Side-chain swaps in a nanobody against ThiS

The starting design is a nanobody modelled against the strands and neighboring loops of ThiS, a sulfur carrier protein from Paenibacillus. It uses all three CDR loops and part of its framework.

Target sequence: MQQLTINGKFMDIPEEVHTVQHLLEWLQMSNRIVIVEHNEQIVMKTEHVDKRIQHGDKIEIVHFVGGG

Starting nanobody: QVQLQESGGGLVQAGGSLRLSCAASGQTSNLYFLGWFRQAPGKEREFVALIVKKGGVPYYADSVQGRFTISRDNAETTVYLQMNSLKPEDTAVYYCAALVRYRGPTITEEYYWGQGTQVTVSS

Predicted complex (target, then binder):
Amino acid sequence: MQQLTINGKFMDIPEEVHTVQHLLEWLQMSNRIVIVEHNEQIVMKTEHVDKRIQHGDKIEIVHFVGGG
Amino acid sequence: QVQLQESGGGLVQAGGSLRLSCAASGQTSNLYFLGWFRQAPGKEREFVALIVKKGGVPYYADSVQGRFTISRDNAETTVYLQMNSLKPEDTAVYYCAALVRYRGPTITEEYYWGQGTQVTVSS
């Protein structure tokens, strides 16, 4: 297990989760429009597959659906 | 508390252009994004475009990528949607939307919506 801060909360994540894309898949959010910050830097959708994560990283995931 | 005021809708022929504006007022210091959603008759409201306050980073729905451009004023409280190469399928009520995100002991998110402005694209 590796630990991240996701949306301000500590979360234990499997070691096989290596990228932002893997993280979104593990969180069951890969089919949603999301804004991702990795250590206070925006990660564009095209970068998700290449942006690596590691123990102690700070992730913000902002998810939204259409208006209500 | 954030108030959103939209303007710029109207009737335009296919291939034409329109520019929408949305001014945010009230407690805007924690504004995370401003953007646009739309709802066509008989359809669910769908995402169009937004700009994240941090870094001014834009996001677009695939259906408008390359045709629509979102931008903001220097004060970062008004956003503009330049809509070019308009198609009849773009006909909808366009809603300004804001997300306010508070970072305290826990993160709190609040969503605000405008009243909507009609865009009609005739063939």

Numbering runs sequentially along each chain, not by an antibody scheme. Every structure here is computed, and every verdict on binding is a prediction from the modelled interface rather than a measurement.

The binder's Phe33, Phe37, Phe47 and Leu50 gather around target Phe64, while Tyr32, Phe33, Leu50, Val52 and Tyr59 cover target Ile35. Beside this hydrophobic center, binder Lys54 pairs with target Glu37, and binder Arg101 and Arg103 with target Glu60. Each trial alters the template, meaning the best design so far.

Trial 1 is Y32K/V52W/Y111V. In CDR1, Tyr32 packs against target Ile35, Glu37 and Val62 and hydrogen-bonds to Glu37. Val52 in CDR2 touches target Ile35, and Tyr111 in CDR3 hydrogen-bonds to the target's His63 backbone. The variant scores below the template. Its placement is uncertain, so new contacts cannot be read, and any of the swaps could be responsible.

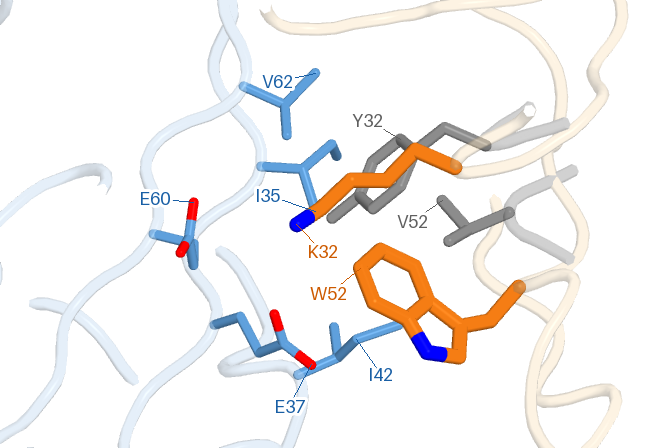
Y32K/V52W near target Ile35, Glu37 and Val62, with old side chains gray, new ones orange and target residues blue. In every panel, a dashed line is a polar contact in that particular model; the text follows the consensus of the predictions, so the two can differ.

Trial 2, Y32R/Y59F, changes Tyr32 again, along with CDR2's Tyr59, which rests on target Ile35. The modelled interaction gets much weaker, with no reliable pose. Arginine could in principle pair with target Glu37, but may cover the adjacent hydrophobic residues less well than a ring.

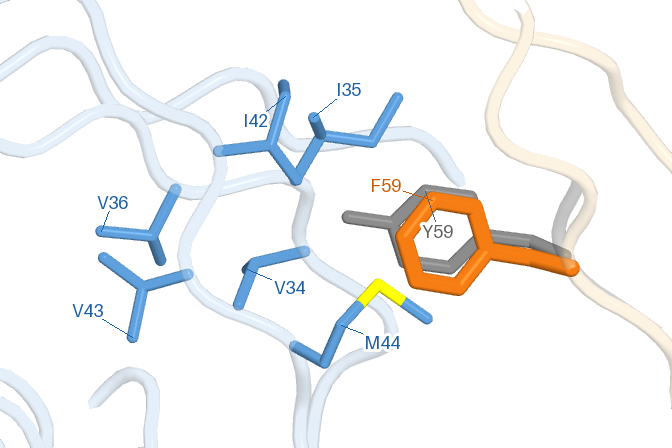
Y59F overlaid on the template's pose, near target Ile35 and Met44.

Trial 3 combines Y59R/R101L/I107T. Besides Tyr59, it replaces two CDR3 residues: Arg101, which salt-bridges to target Glu60, hydrogen-bonds to Asn7 and touches Val62, and Ile107, which leans on target Asn7. The combination is computed to be unfavorable, and the pose is doubtful. Leucine cannot make arginine's polar bonds, which is one possible cost.

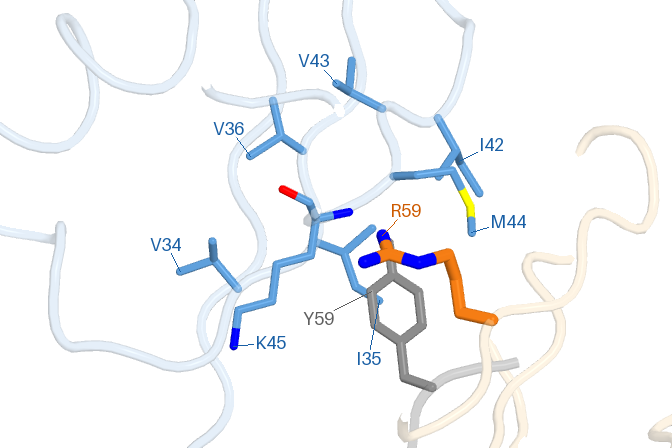
Y59R beside target Ile35, Val43 and Met44.

Trial 4 is L50Y/Y59N. Both original CDR2 residues contact target Ile35, and Leu50 also reaches target Phe64. This design scores far below the template and has no dependable placement. Both swaps bring polar groups to a greasy surface, which may be the difficulty.

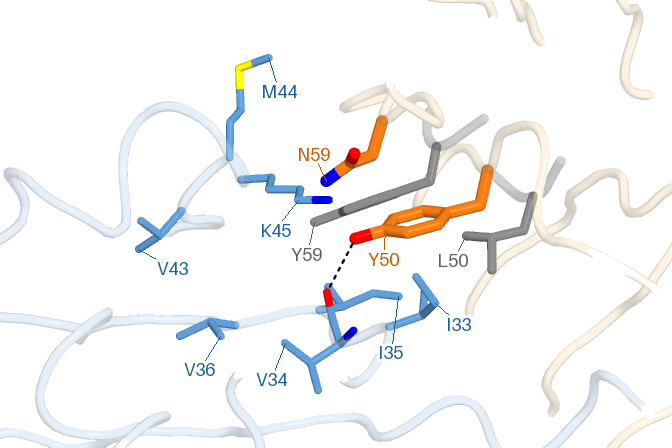
L50Y/Y59N near target Ile33, Ile35 and Met44.

Trial 5 makes one swap, V52P, at the valine lying against target Ile35. The modelled interaction weakens sharply and the pose becomes uncertain. Proline restricts the backbone and lacks an amide hydrogen, so it may distort CDR2.

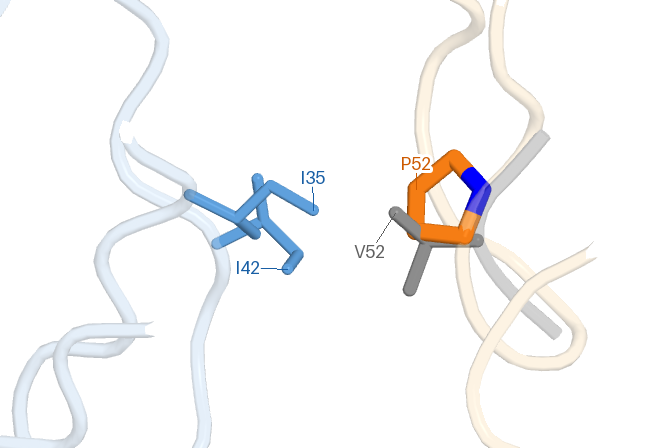
V52P overlaid on the template's pose, with target Ile35 and Ile42.

Trial 6 is F33Q/I107W. Phe33 in CDR1 spans target Ile35 and Phe64, and Ile107 touches target Asn7. The pair is computed to be strongly unfavorable, with no trustworthy pose. Losing a central aromatic ring is a plausible cause, though the tryptophan may contribute.

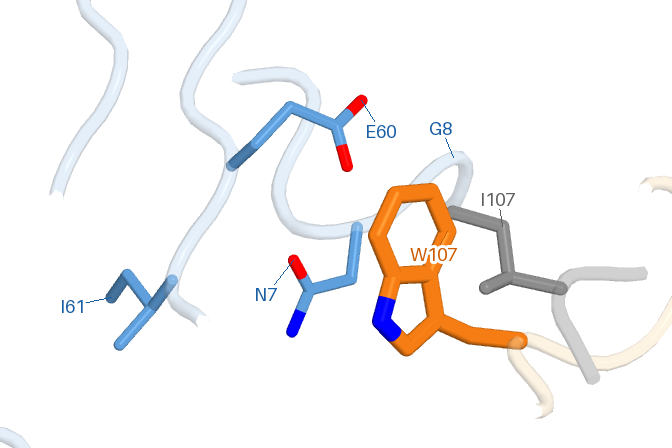
I107W overlaid on the template's pose, near target Asn7, Gly8 and Glu60.

Trial 7, K54Y/Y111L, replaces the CDR2 lysine that salt-bridges to target Glu37 and hydrogen-bonds to the Glu40 backbone, plus the tyrosine bonded to target His63. It scores below the template. The pose is unresolved, but tyrosine cannot supply lysine's charge, and leucine cannot make a side-chain hydrogen bond.

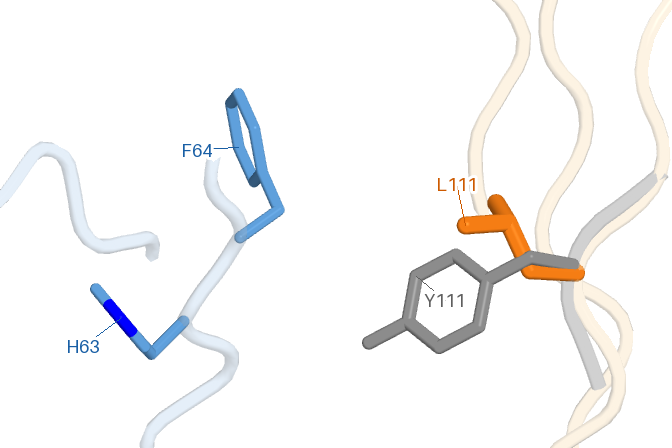
Y111L overlaid on the template's pose, beside target His63 and Phe64.

Trial 8 is L50W/Y111T, changing the leucine between target Ile35 and Phe64 and the tyrosine at target His63. The modelled interaction gets weaker, and the placement is unclear. Tryptophan may crowd the center, although its effect cannot be separated from threonine's.

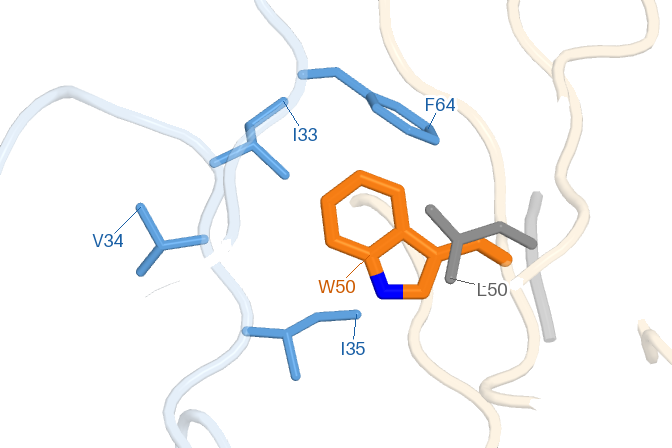
L50W among target Ile33, Ile35 and Phe64.

In trial 9, V52I/I107P alters the residues touching target Ile35 and Asn7, respectively. The result is computed to be unfavorable, without a settled pose. An extra carbon might fit poorly in CDR2, or proline might reshape CDR3.

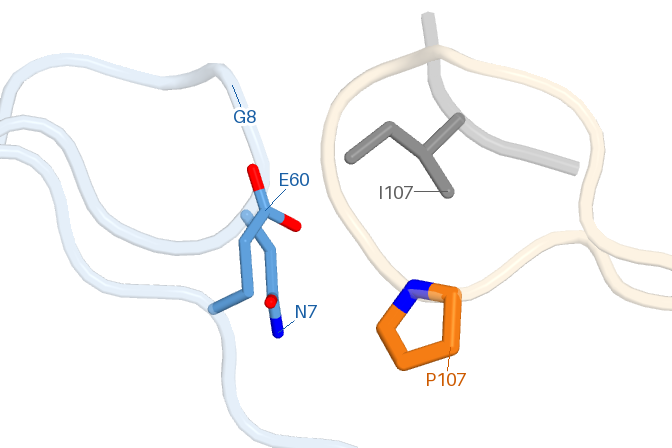
I107P overlaid on the template's pose, near target Asn7, Gly8 and Glu60.

Trial 10 is Y32V/Y59F/R101S, at residues whose target partners include Glu37, Ile35 and Glu60, respectively. The variant scores far below the template. No pose is convincing, but valine and serine are short and probably leave both glutamates with fewer partners.

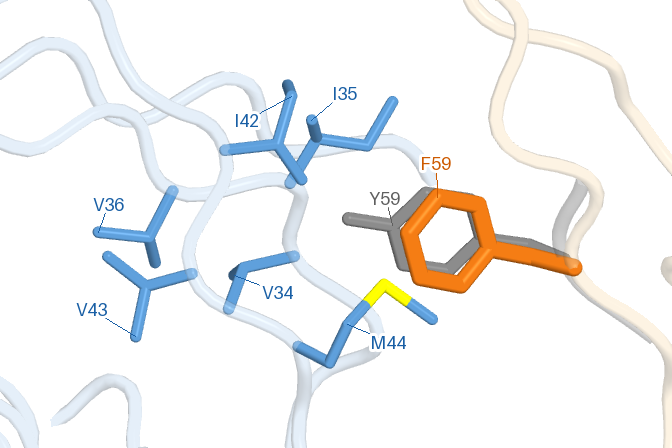
Y59F overlaid on the template's pose, with target Val34, Ile35 and Met44.

Trial 11 tests Y59L alone, replacing the ring on target Ile35. The design scores about level with the template, which is retained. Leu59 only grazes target Val34 and Ile35, suggesting that the ring is dispensable in this setting.

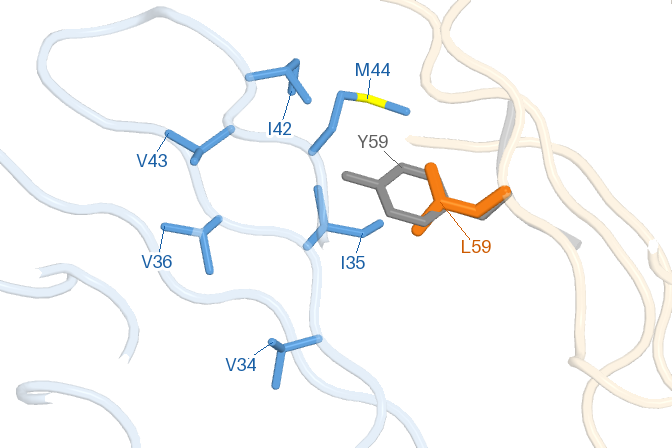
Y59L next to target Val34 and Ile35.

Trial 12, R101K/R103V, replaces both CDR3 arginines that salt-bridge to target Glu60. The modelled interaction gets far weaker, and the pose is unreliable. Valine removes one charge, while lysine keeps the other but offers fewer hydrogen-bond donors, so the network around Glu60 probably suffers.

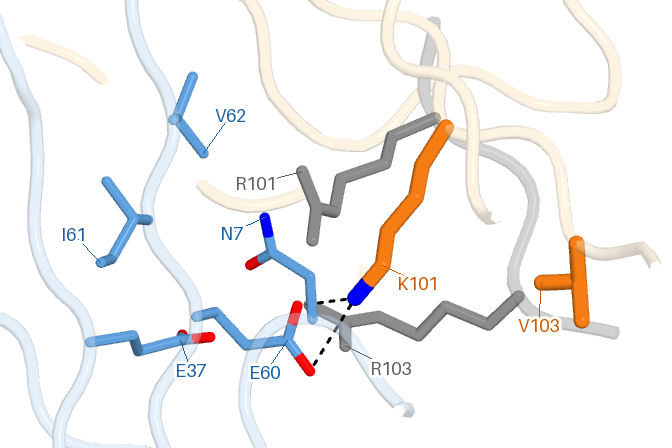
R101K/R103V near target Asn7, Glu60 and Val62.

Trial 13 is L50M/Y59F/R101Y, changing two contacts with target Ile35 and one salt bridge to target Glu60. It is computed to be unfavorable, with an uncertain placement. Every variant lacking Arg101 has fallen behind, though always with other swaps present.

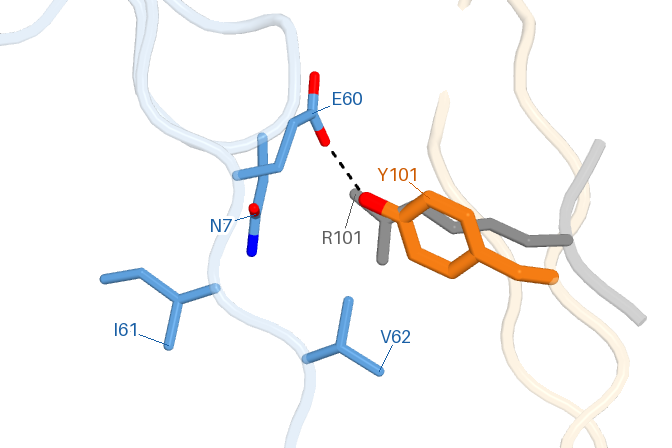
R101Y near target Asn7, Glu60 and Val62.

Trial 14, K54G/Y59L/Y111S, replaces residues contacting target Glu37, Ile35 and His63, respectively. It scores well below the template and yields no firm pose. Since Y59L was neutral alone, the lost lysine, the shortened residue 111 or both are the likelier causes.

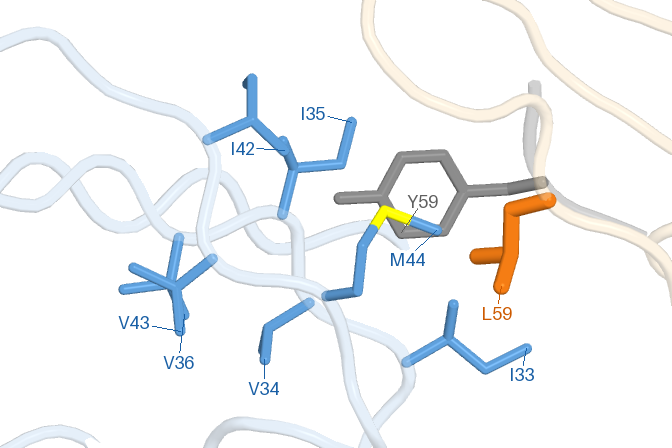
Y59L overlaid on the template's pose, near target Ile33, Val34 and Ile35.

Trial 15 is V57Y, at a CDR2 valine resting on target Ile42 and Met44. The modelled interaction gets stronger, and this variant becomes the template. Tyr57 keeps both contacts, and binder Tyr59 now also reaches Met44. The broad ring probably covers this hydrophobic loop more fully than valine does.

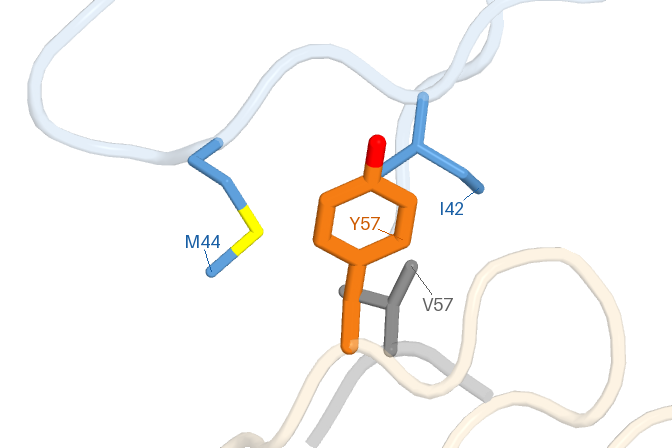
V57Y against target Ile42 and Met44.

Trial 16 makes I107Y/E109D in CDR3, where Ile107 touches target Asn7 and Glu109 only brushes target Val62 and His63. The pair scores above the template and is carried forward. Tyr107 lies against target Asn7, Gly8 and Glu60 and hydrogen-bonds to Glu60, while Asp109 makes no lasting contact. Binder Arg101 trades its packing on target Val62 for a hydrogen bond to the Ile61 backbone, and binder Leu99 now contacts Val62. A ring tipped with a hydroxyl seems to suit this polar edge, although neither swap is tested alone.

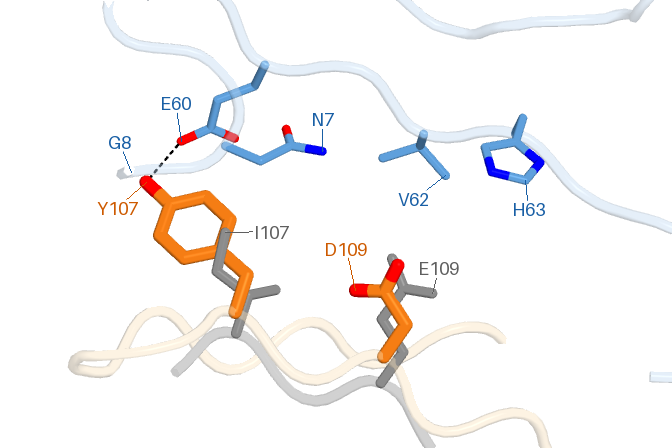
I107Y/E109D near target Asn7, Gly8, Glu60 and His63.

Trial 17 is L31I/T106S/Y111W. Leu31 in CDR1 has no persistent target contact, Thr106 in CDR3 skims target Lys9, and Tyr111 bonds to the target's His63 backbone. The set is computed to be favorable and gives the new template. Ile31 and Ser106 engage the target as little as their predecessors, while Trp111 gives up the hydrogen bond and packs against target Phe64. Binder Phe47 gains packing and a backbone-to-backbone hydrogen bond with target Gly66. The larger aromatic surface may explain the gain, but the other swaps could share in it.

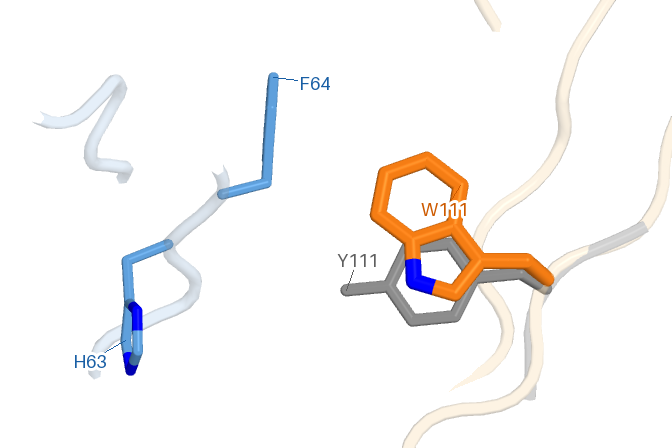
Y111W beside target His63 and Phe64.

Trial 18, T108D, changes a CDR3 threonine with no regular target contact. The modelled interaction gets much weaker, so the template stays. Asp108 does not engage the target either, yet binder Phe47 loses both interactions with target Gly66. The effect appears indirect, perhaps a shift in CDR3 caused by a new charge beside Asp109.

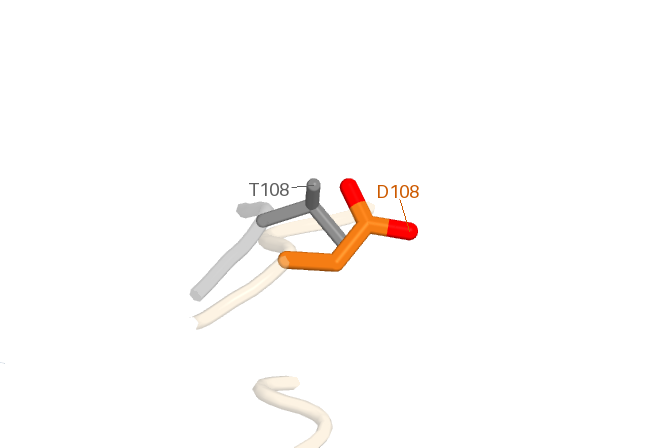
T108D, with no target residue near enough to be drawn.

The best design is that of trial 17, carrying L31I/V57Y/T106S/I107Y/E109D/Y111W. It scores far above the start, and its interface is predicted with confidence.

Final nanobody: QVQLQESGGGLVQAGGSLRLSCAASGQTSNIYFLGWFRQAPGKEREFVALIVKKGGYPYYADSVQGRFTISRDNAETTVYLQMNSLKPEDTAVYYCAALVRYRGPSYTDEWYWGQGTQVTVSS

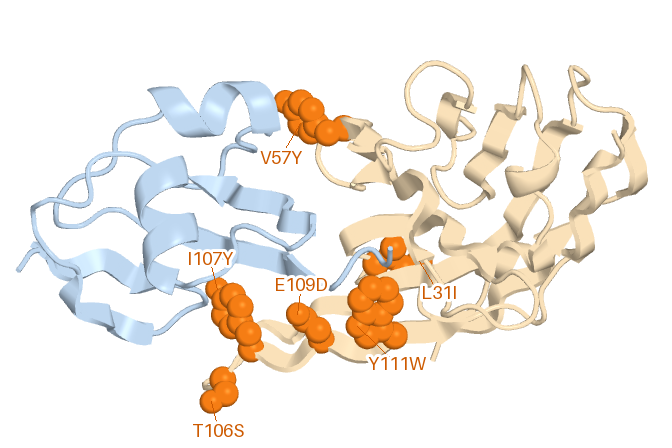
The final complex, with the target pale blue, the binder pale orange and side chains that differ from the start as orange spheres.

For this target, the predictions favor a hydrophobic center over Ile35 and Phe64, supplied by binder Tyr32, Phe33, Phe37, Phe47, Leu50 and Val52. They favor positive partners for the target's glutamates: Lys54 for Glu37, and Arg101 and Arg103 for Glu60. Around the edges they favor aromatic side chains, with Tyr57 on target Ile42 and Met44, Tyr107 at target Asn7 and Glu60, and Trp111 on target Phe64. Of these three, only Tyr57 is supported by a single swap. Binder position 59 tolerates leucine in the starting design.

The predictions argue against proline at binder position 52 and aspartate at 108, even though the latter makes no steady target contact. Less directly, since the evidence comes from combined swaps, they discourage polar or bulkier replacements in the center, removal of the salt bridges, and smaller side chains at 111.